Engineer: The target is a glutaredoxin domain-containing protein from Chlorobiales.

Target sequence: MDRKIVMYSTTWCPDCHRTERILNEQKIAFEKVDIEAEPAAAEIVMKHANGKRVVPTLVWNEQGSEKVLLNPRPAQLLEALGVA

Starting binder: SEEEEEEEAEPAEEEMTLEDFLEYAKIYAKIFREAKKKGEAEARRILRKMKRRVRRRGGEYAEILLRILSNEEILEFLAAELQ

Structure prediction before any mutation:
């Protein structure tokens, strides 16, 4: 796998912690970006989420297409990443 | 007031199960403990953000989660049980 997954997150977000745990359990590599620490990252999230700072938001490229998940449920996350 | 809160809005989530509630209660406690290591002001800031997220999500367990987040003794107990 050469997906470069970026997970936009905050330290206080429980959904972010759960999503990170699932990714780690599945041994899926990702970069975690704190949108409170990086204002440009918050703007990226808002562009994908109709002006809302949705966390976690996962972004990667797959076969030349950008893929985005907005606070996915565990089953949705695994399906999108080809694990379930 | 200190309502200069970020709009960390999230989409509506599916109904929370009992297992989800138990997992989230533990996650909140862990986040609180880590924030408290940075100081009481940080802990209070983090609690406000977590409470806001619980209120926006709503659902069957929202009231219970808010009570947990408003009681630091419960949070400390739950954080200790994560060992």
């Amino acid at each position: 796998m050469d997906r470069k997954i970026v997970m936009y997150s905050t330290t206080w977000c429980p959904d972010c912690h759960r999503t990170e745990r699932i990714l780690n359990e599945q041994k899926i590599a990702f970069e975690k970006v704190d949108i409170e620490a990086e204002p440009a990252a918050a703007e990226i999230v808002m562009k994908h989420a109709n002006g809302k700072r949705v966390v976690p938001t996962l972004v990667w490229n797959e076969q030349g297409s950008e893929k985005v998940l907005l606070n996915p449920r565990p089953a949705q996350l695994l399906e999108a990443l080809g694990v379930a | 007031s200190e309502e200069e809160e970020e709009e960390e809005a999230e989409p509506a989530e599916e109904e929370m199960t009992l297992e989800d509630f138990l997992e989230y209660a533990k996650i909140y406690a862990k986040i609180f403990r880590e924030a408290k290591k940075k100081g009481e002001a940080e802990a209070r800031r983090i609690l406000r953000k977590m409470k806001r997220r619980v209120r926006r999500r709503g659902g069957e367990y929202a009231e219970i989660l808010l009570r947990i987040l408003s009681n630091e003794e419960i949070l400390e107990f739950l954080a200790a049980e994560l060992q």

Analyst: All structures and binding outcomes here are computed predictions, not measurements.

Engineer: What does p.Ala12Pro do in the loop after the binder's first helix?

Analyst: Predicted affinity falls, so the starting design remains the running best. Ala12 has no consistent contact, while proline grazes target Asp15 and Asn71. Binder Ala9 also gains contact with target Trp12, and binder Glu10 with target Lys52 and Arg53. These gains do not explain the loss.

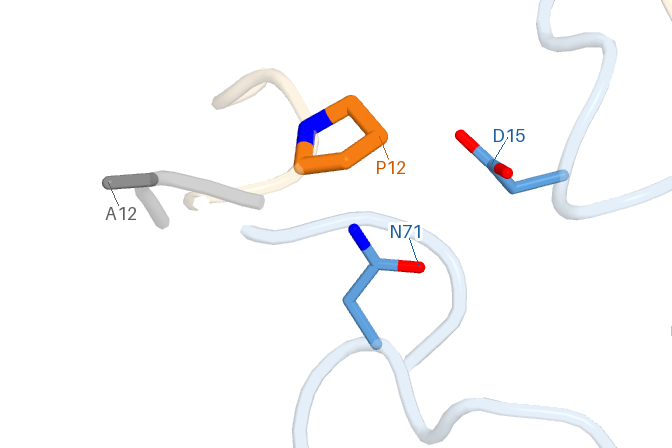
The p.Ala12Pro swap near target Asp15 and Asn71, with the old binder overlaid on the new pose, the old side chain gray, the new one orange and target residues blue. These views use one predicted model apiece and draw its polar contacts as dashes; the text follows the consensus of the predictions, so the two can differ.

Engineer: And p.Glu7Asn, in the first helix?

Analyst: It is predicted to be neutral and is not kept. Both side chains only brush target Arg53, which suggests that the glutamate's negative charge contributes little in this pose.

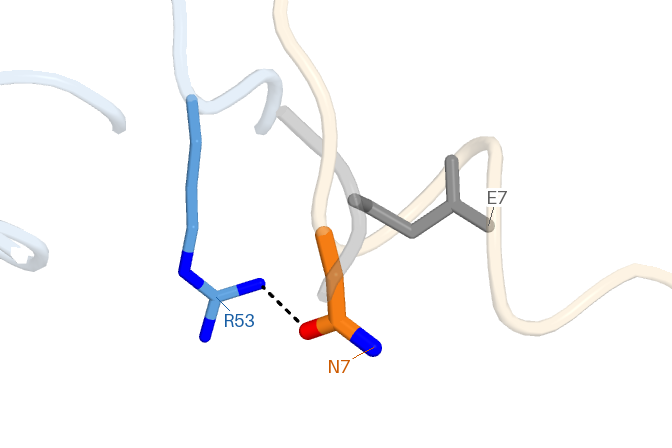
The p.Glu7Asn swap beside target Arg53.

Engineer: How about p.Ala9Val/p.Ile31Val/p.Ile46Val, in the loop, second helix and third helix respectively?

Analyst: Predicted affinity holds about level, and the running best stands. Val9 settles against target Val54, which alanine only skims. Though shorter than isoleucine, Val31 still reaches target Trp12 and His17, and Val46 still reaches that tryptophan. These nonpolar contacts appear to tolerate a little trimming.

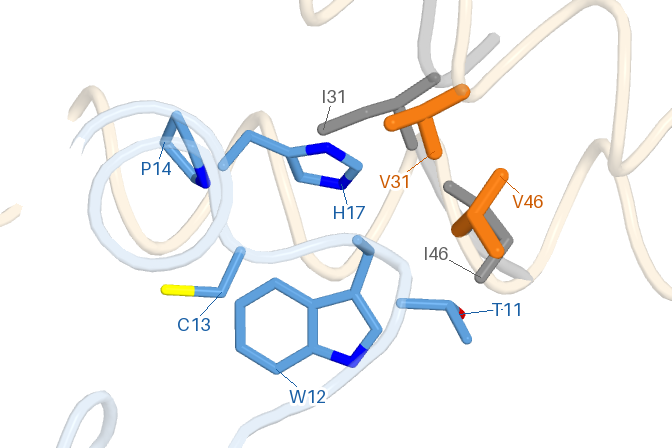
The p.Ile31Val/p.Ile46Val swaps with target Trp12, His17 and nearby residues.

Engineer: What if two of those swaps join one in the third helix, as p.Glu7Asn/p.Ala9Val/p.Arg53Tyr?

Analyst: Predicted affinity rises, making this candidate the running best. Binder Arg53 has a salt bridge to target Asp15 and a hydrogen bond to the backbone of target Val55. Tyrosine trades these for a hydrogen bond to Asp15 and contact with target Pro14, while staying against target Trp12. Its ring plausibly suits that nonpolar patch, with a hydroxyl for the adjacent acid.

Asn7 now hydrogen-bonds to the target's own Arg53, Val9 lies against target Trp12 and Val55, and binder Glu10 pairs backbones with target Arg53. Binder Tyr24 and Met50 lose target Arg18 and Trp12 respectively. Only the tyrosine swap is new, but the three may depend on one another.

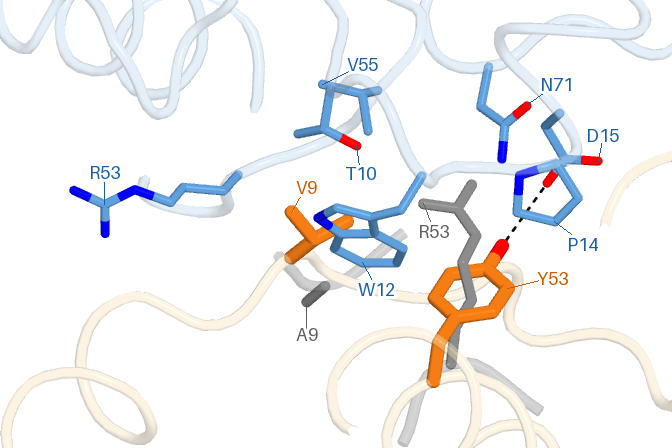
The p.Ala9Val/p.Arg53Tyr swaps with target residues including Trp12, Pro14, Asp15 and Val55.

Engineer: How does p.Ala12Pro fare in the loop of this design?

Analyst: Here it is predicted to be beneficial, and it carries forward. Alanine lightly touches target Asn71, and proline adds a faint contact with target Asp15. Binder Tyr53 gains target Cys13, while binder Glu23 loses its salt bridge to target Arg18. Proline restricts the backbone, so it may stabilize a loop shape that is useful only alongside the preceding swaps.

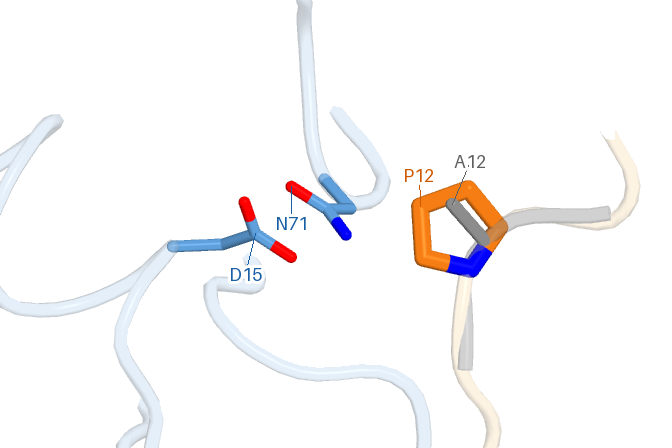
The p.Ala12Pro swap beside target Asp15 and Asn71.

Engineer: What about p.Val9Phe/p.Glu19Trp/p.Tyr53Leu, spanning the loop and the second and third helices?

Analyst: That candidate is far inferior by the score and is dropped. Phe9 loses valine's hold on target Trp12 and Val55, and Trp19 finds no stable partner where glutamate is already marginal. Leu53 keeps target Trp12 and Pro14 but loses Cys13 and cannot hydrogen-bond to Asp15. The blame cannot be divided, but the extra hydrophobic bulk appears to find nowhere useful to sit.

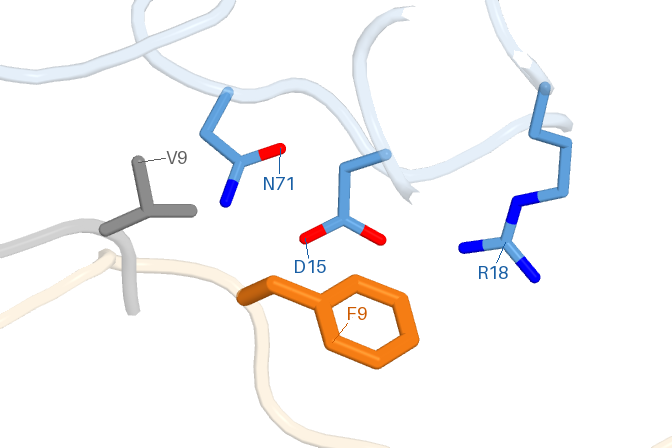
The p.Val9Phe swap with target Asp15, Arg18 and Asn71, the old binder overlaid on the new pose.

Engineer: And p.Pro12Arg/p.Thr17Asp/p.Tyr53His, with two loop swaps and one in the third helix?

Analyst: The set is predicted to be neutral and is not adopted. Unlike proline, Arg12 forms a salt bridge with target Asp15 and hydrogen-bonds to target Asn71, but it sits near the target's positive Arg18 and Arg73. Asp17 loses threonine's faint touch on Arg73, and His53 retains only target Trp12. Gains and losses may cancel.

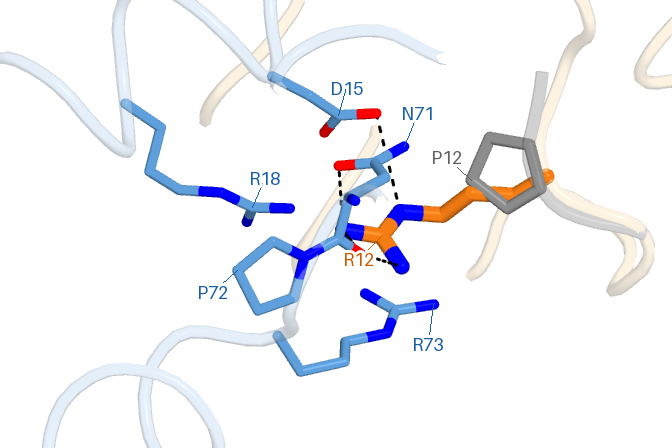
The p.Pro12Arg swap among target Asp15, Arg18, Asn71, Pro72 and Arg73.

Engineer: What comes of p.Glu19Ser in the second helix?

Analyst: Predicted affinity is essentially unchanged, so Glu19 stays. It only skirts target Arg18 and Arg73, and serine makes no lasting contact, so the position looks peripheral. Binder Glu23 regains its salt bridge to Arg18 without evident benefit.

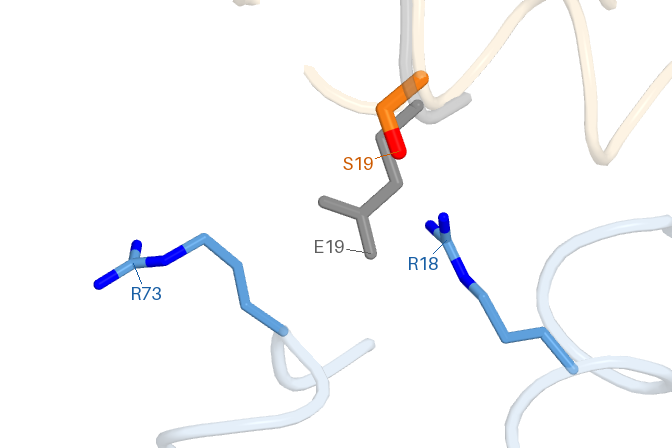
The p.Glu19Ser swap near target Arg18 and Arg73.

Engineer: How about p.Glu8Asp/p.Tyr28Ile/p.Ile31Val, one in the loop and two in the second helix?

Analyst: This candidate is superior by the score and becomes the running best. Asp8 grazes target Arg53 just as glutamate does, Ile28 has less contact with target Pro14 than tyrosine, and Val31 keeps target Trp12 and His17. Binder Met50 returns to Trp12. Smaller side chains may let the helices settle around that tryptophan, though no single swap can take the credit.

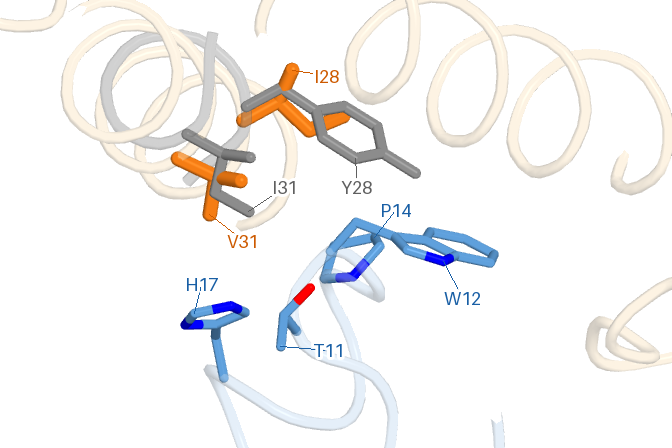
The p.Tyr28Ile/p.Ile31Val swaps with target Thr11, Trp12, Pro14 and His17.

Engineer: What does lengthening an acid in the second helix, with p.Asp20Glu, do?

Analyst: The swap is predicted to be neutral, and Asp20 remains. Either acid forms a salt bridge with target Arg18. Glutamate also rests against that arginine but brings its charge near target Asp15, perhaps offsetting the added contact.

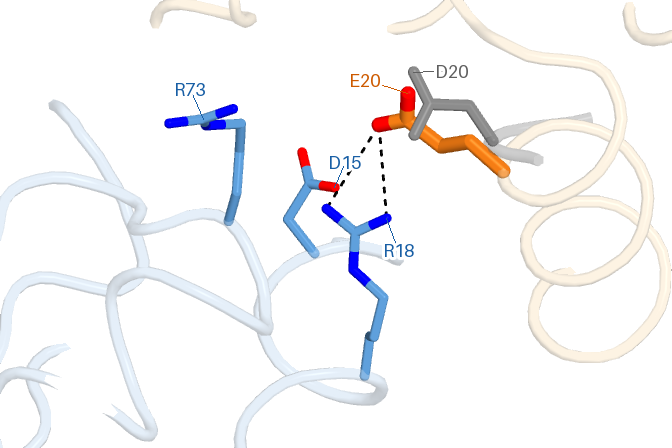
The p.Asp20Glu swap with target Asp15, Arg18 and Arg73.

Engineer: And p.Val9Tyr/p.Glu23Gln/p.Ile27Glu, in the loop and second helix?

Analyst: Predicted affinity falls, so none is kept. Tyr9 covers more surface than valine and hydrogen-bonds to target Glu36, but binder Asn7 loses its hydrogen bond to target Arg53. Gln23 gives up the salt bridge with target Arg21, and Glu27 takes it over while losing isoleucine's contact with target Arg18. Placing that charge against the target's nonpolar Pro14 may be one cost.

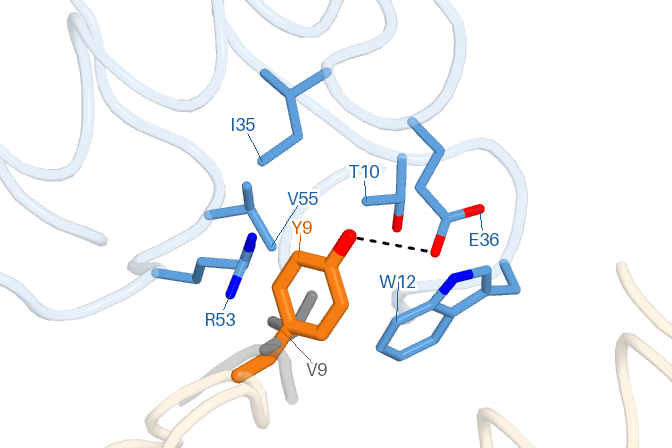
The p.Val9Tyr swap with target Thr10, Trp12, Ile35, Glu36, Arg53 and Val55.

Engineer: What happens with p.Asp20Glu/p.Ile27Asn/p.Val31Leu, all in the second helix?

Analyst: Together they are predicted to be strongly deleterious, and the running best stands. Glu20 adds a salt bridge to target Arg73, but Asn27 loses target Arg18, and Leu31 leaves target Trp12 and His17 for Pro14. Binder Tyr24 loses its hydrogen bond to target Asp15, and binder Tyr53 loses contact with Pro14. Since p.Asp20Glu alone is neutral, a poorer fit at position 27, 31 or both is the likelier cause.

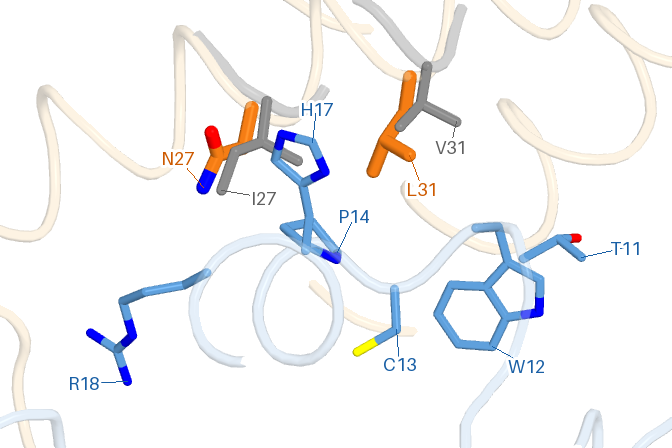
The p.Ile27Asn/p.Val31Leu swaps with target residues including Trp12, Pro14, His17 and Arg18.

Engineer: How does p.Asn7Asp/p.Pro12Ala/p.Ala41Lys do, across the first helix, loop and third helix?

Analyst: It is about equal by the score and is set aside. Asp7 replaces the hydrogen bond to target Arg53 with a salt bridge, Ala12 only brushes target Asn71, and position 41 has no regular partner before or after. Either proline matters less by now or the other swaps compensate for its removal.

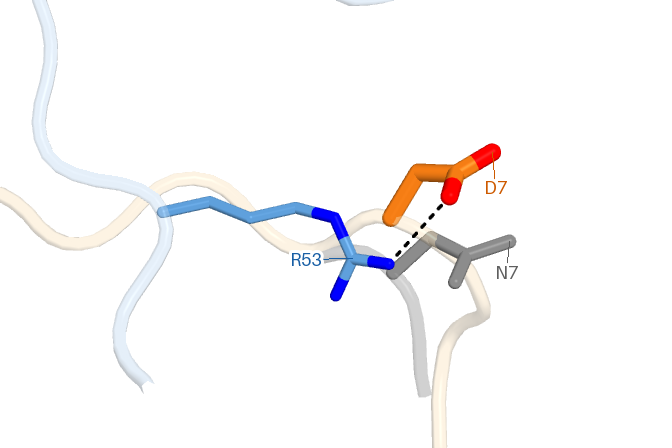
The p.Asn7Asp swap beside target Arg53.

Engineer: What about p.Val31Tyr alone, in the second helix?

Analyst: It is predicted to be deleterious, so Val31 stays. Tyrosine keeps target Trp12 and hydrogen-bonds to the backbone of target Thr11, but loses target His17. Valine and isoleucine both span Trp12 and His17, suggesting that their compact, branched shape matters more than an extra hydrogen bond.

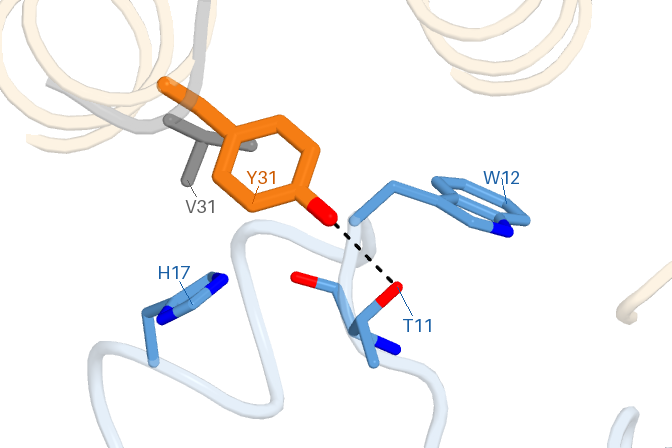
The p.Val31Tyr swap with target Thr11, Trp12 and His17.

Engineer: And p.Glu10Asp/p.Ile27Met/p.Tyr53Val, in the loop and the second and third helices?

Analyst: Predicted affinity falls sharply, and the candidate is discarded. Asp10 keeps the backbone pairing with target Arg53 but loses target Val54 and the salt bridge to target Lys52. Met27 misses target Arg18, and Val53 keeps only target Trp12, giving up Cys13, Pro14 and Asp15. Any of these losses could contribute.

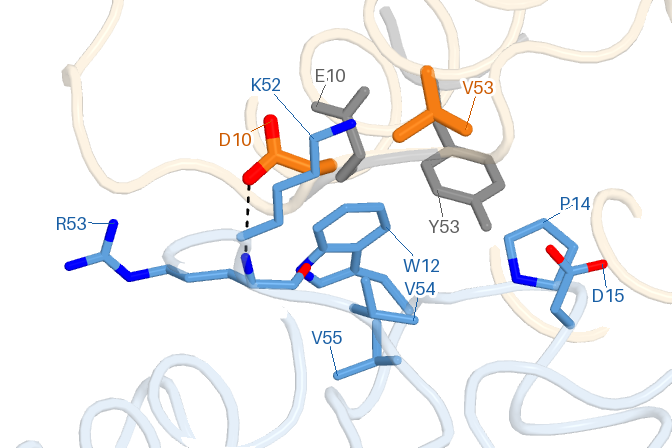
The p.Glu10Asp/p.Tyr53Val swaps with target residues including Trp12, Asp15, Lys52 and Arg53.

Engineer: What does p.Asn7Trp/p.Glu23Tyr/p.Ile27Leu do in the first and second helices?

Analyst: It is markedly inferior by the score and is not carried forward. Trp7 reaches target Ile35 and Glu36 but lacks asparagine's hydrogen bond to target Arg53. Tyr23 stays on target Arg18 but forfeits the salt bridge to target Arg21. Leu27 keeps isoleucine's partners, so the lost polar pairings may matter, although leucine's different shape cannot be excluded.

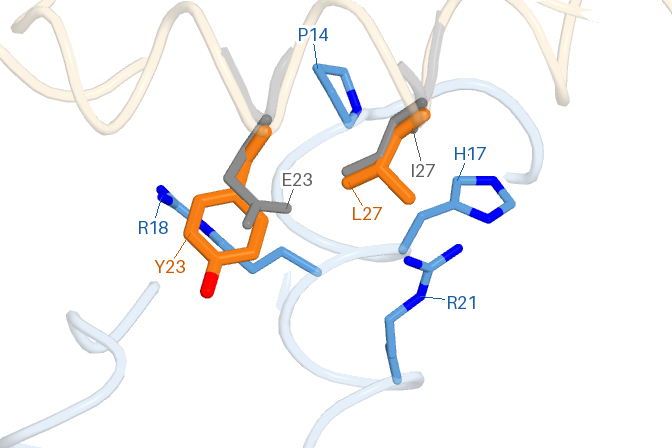
The p.Glu23Tyr/p.Ile27Leu swaps with target Pro14, His17, Arg18 and Arg21.

Engineer: Which design is best overall?

Analyst: The one carrying p.Glu7Asn/p.Glu8Asp/p.Ala9Val/p.Ala12Pro/p.Tyr28Ile/p.Ile31Val/p.Arg53Tyr. It is far superior to the start by the score, and its interface is predicted with confidence.

Final binder: SEEEEENDVEPPEEEMTLEDFLEYAKIIAKVFREAKKKGEAEARRILRKMKRYVRRRGGEYAEILLRILSNEEILEFLAAELQ

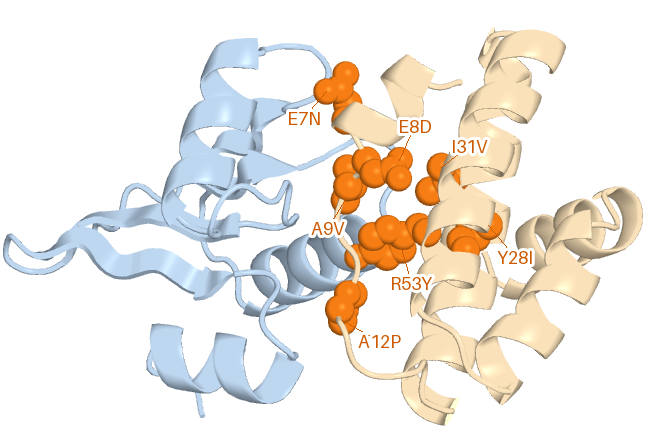
The final complex, with the target pale blue, the binder pale orange and side chains that differ from the start as orange spheres.

Engineer: What does this target want from a binder?

Analyst: The predictions favor a snug nonpolar surface around target Trp12, Pro14 and His17, supplied by binder Val9, Ile27, Val31, Ile46 and Met50. Binder Tyr24 and Tyr53 combine ring contact with hydrogen bonds to target Asp15. Around that core, binder Glu10, Asp20, Glu23 and Lys49 meet opposite charges on target Lys52, Arg18, Arg21 and Glu36 respectively, while binder Asn7 and the Glu10 backbone hold target Arg53. Proline at binder position 12 helps only in some contexts.

The predictions disfavor tyrosine at binder position 31. On evidence from combined swaps only, they also argue against large aromatics at binder positions 7, 9 and 23, replacing Ile27, and leucine or valine in place of Tyr53.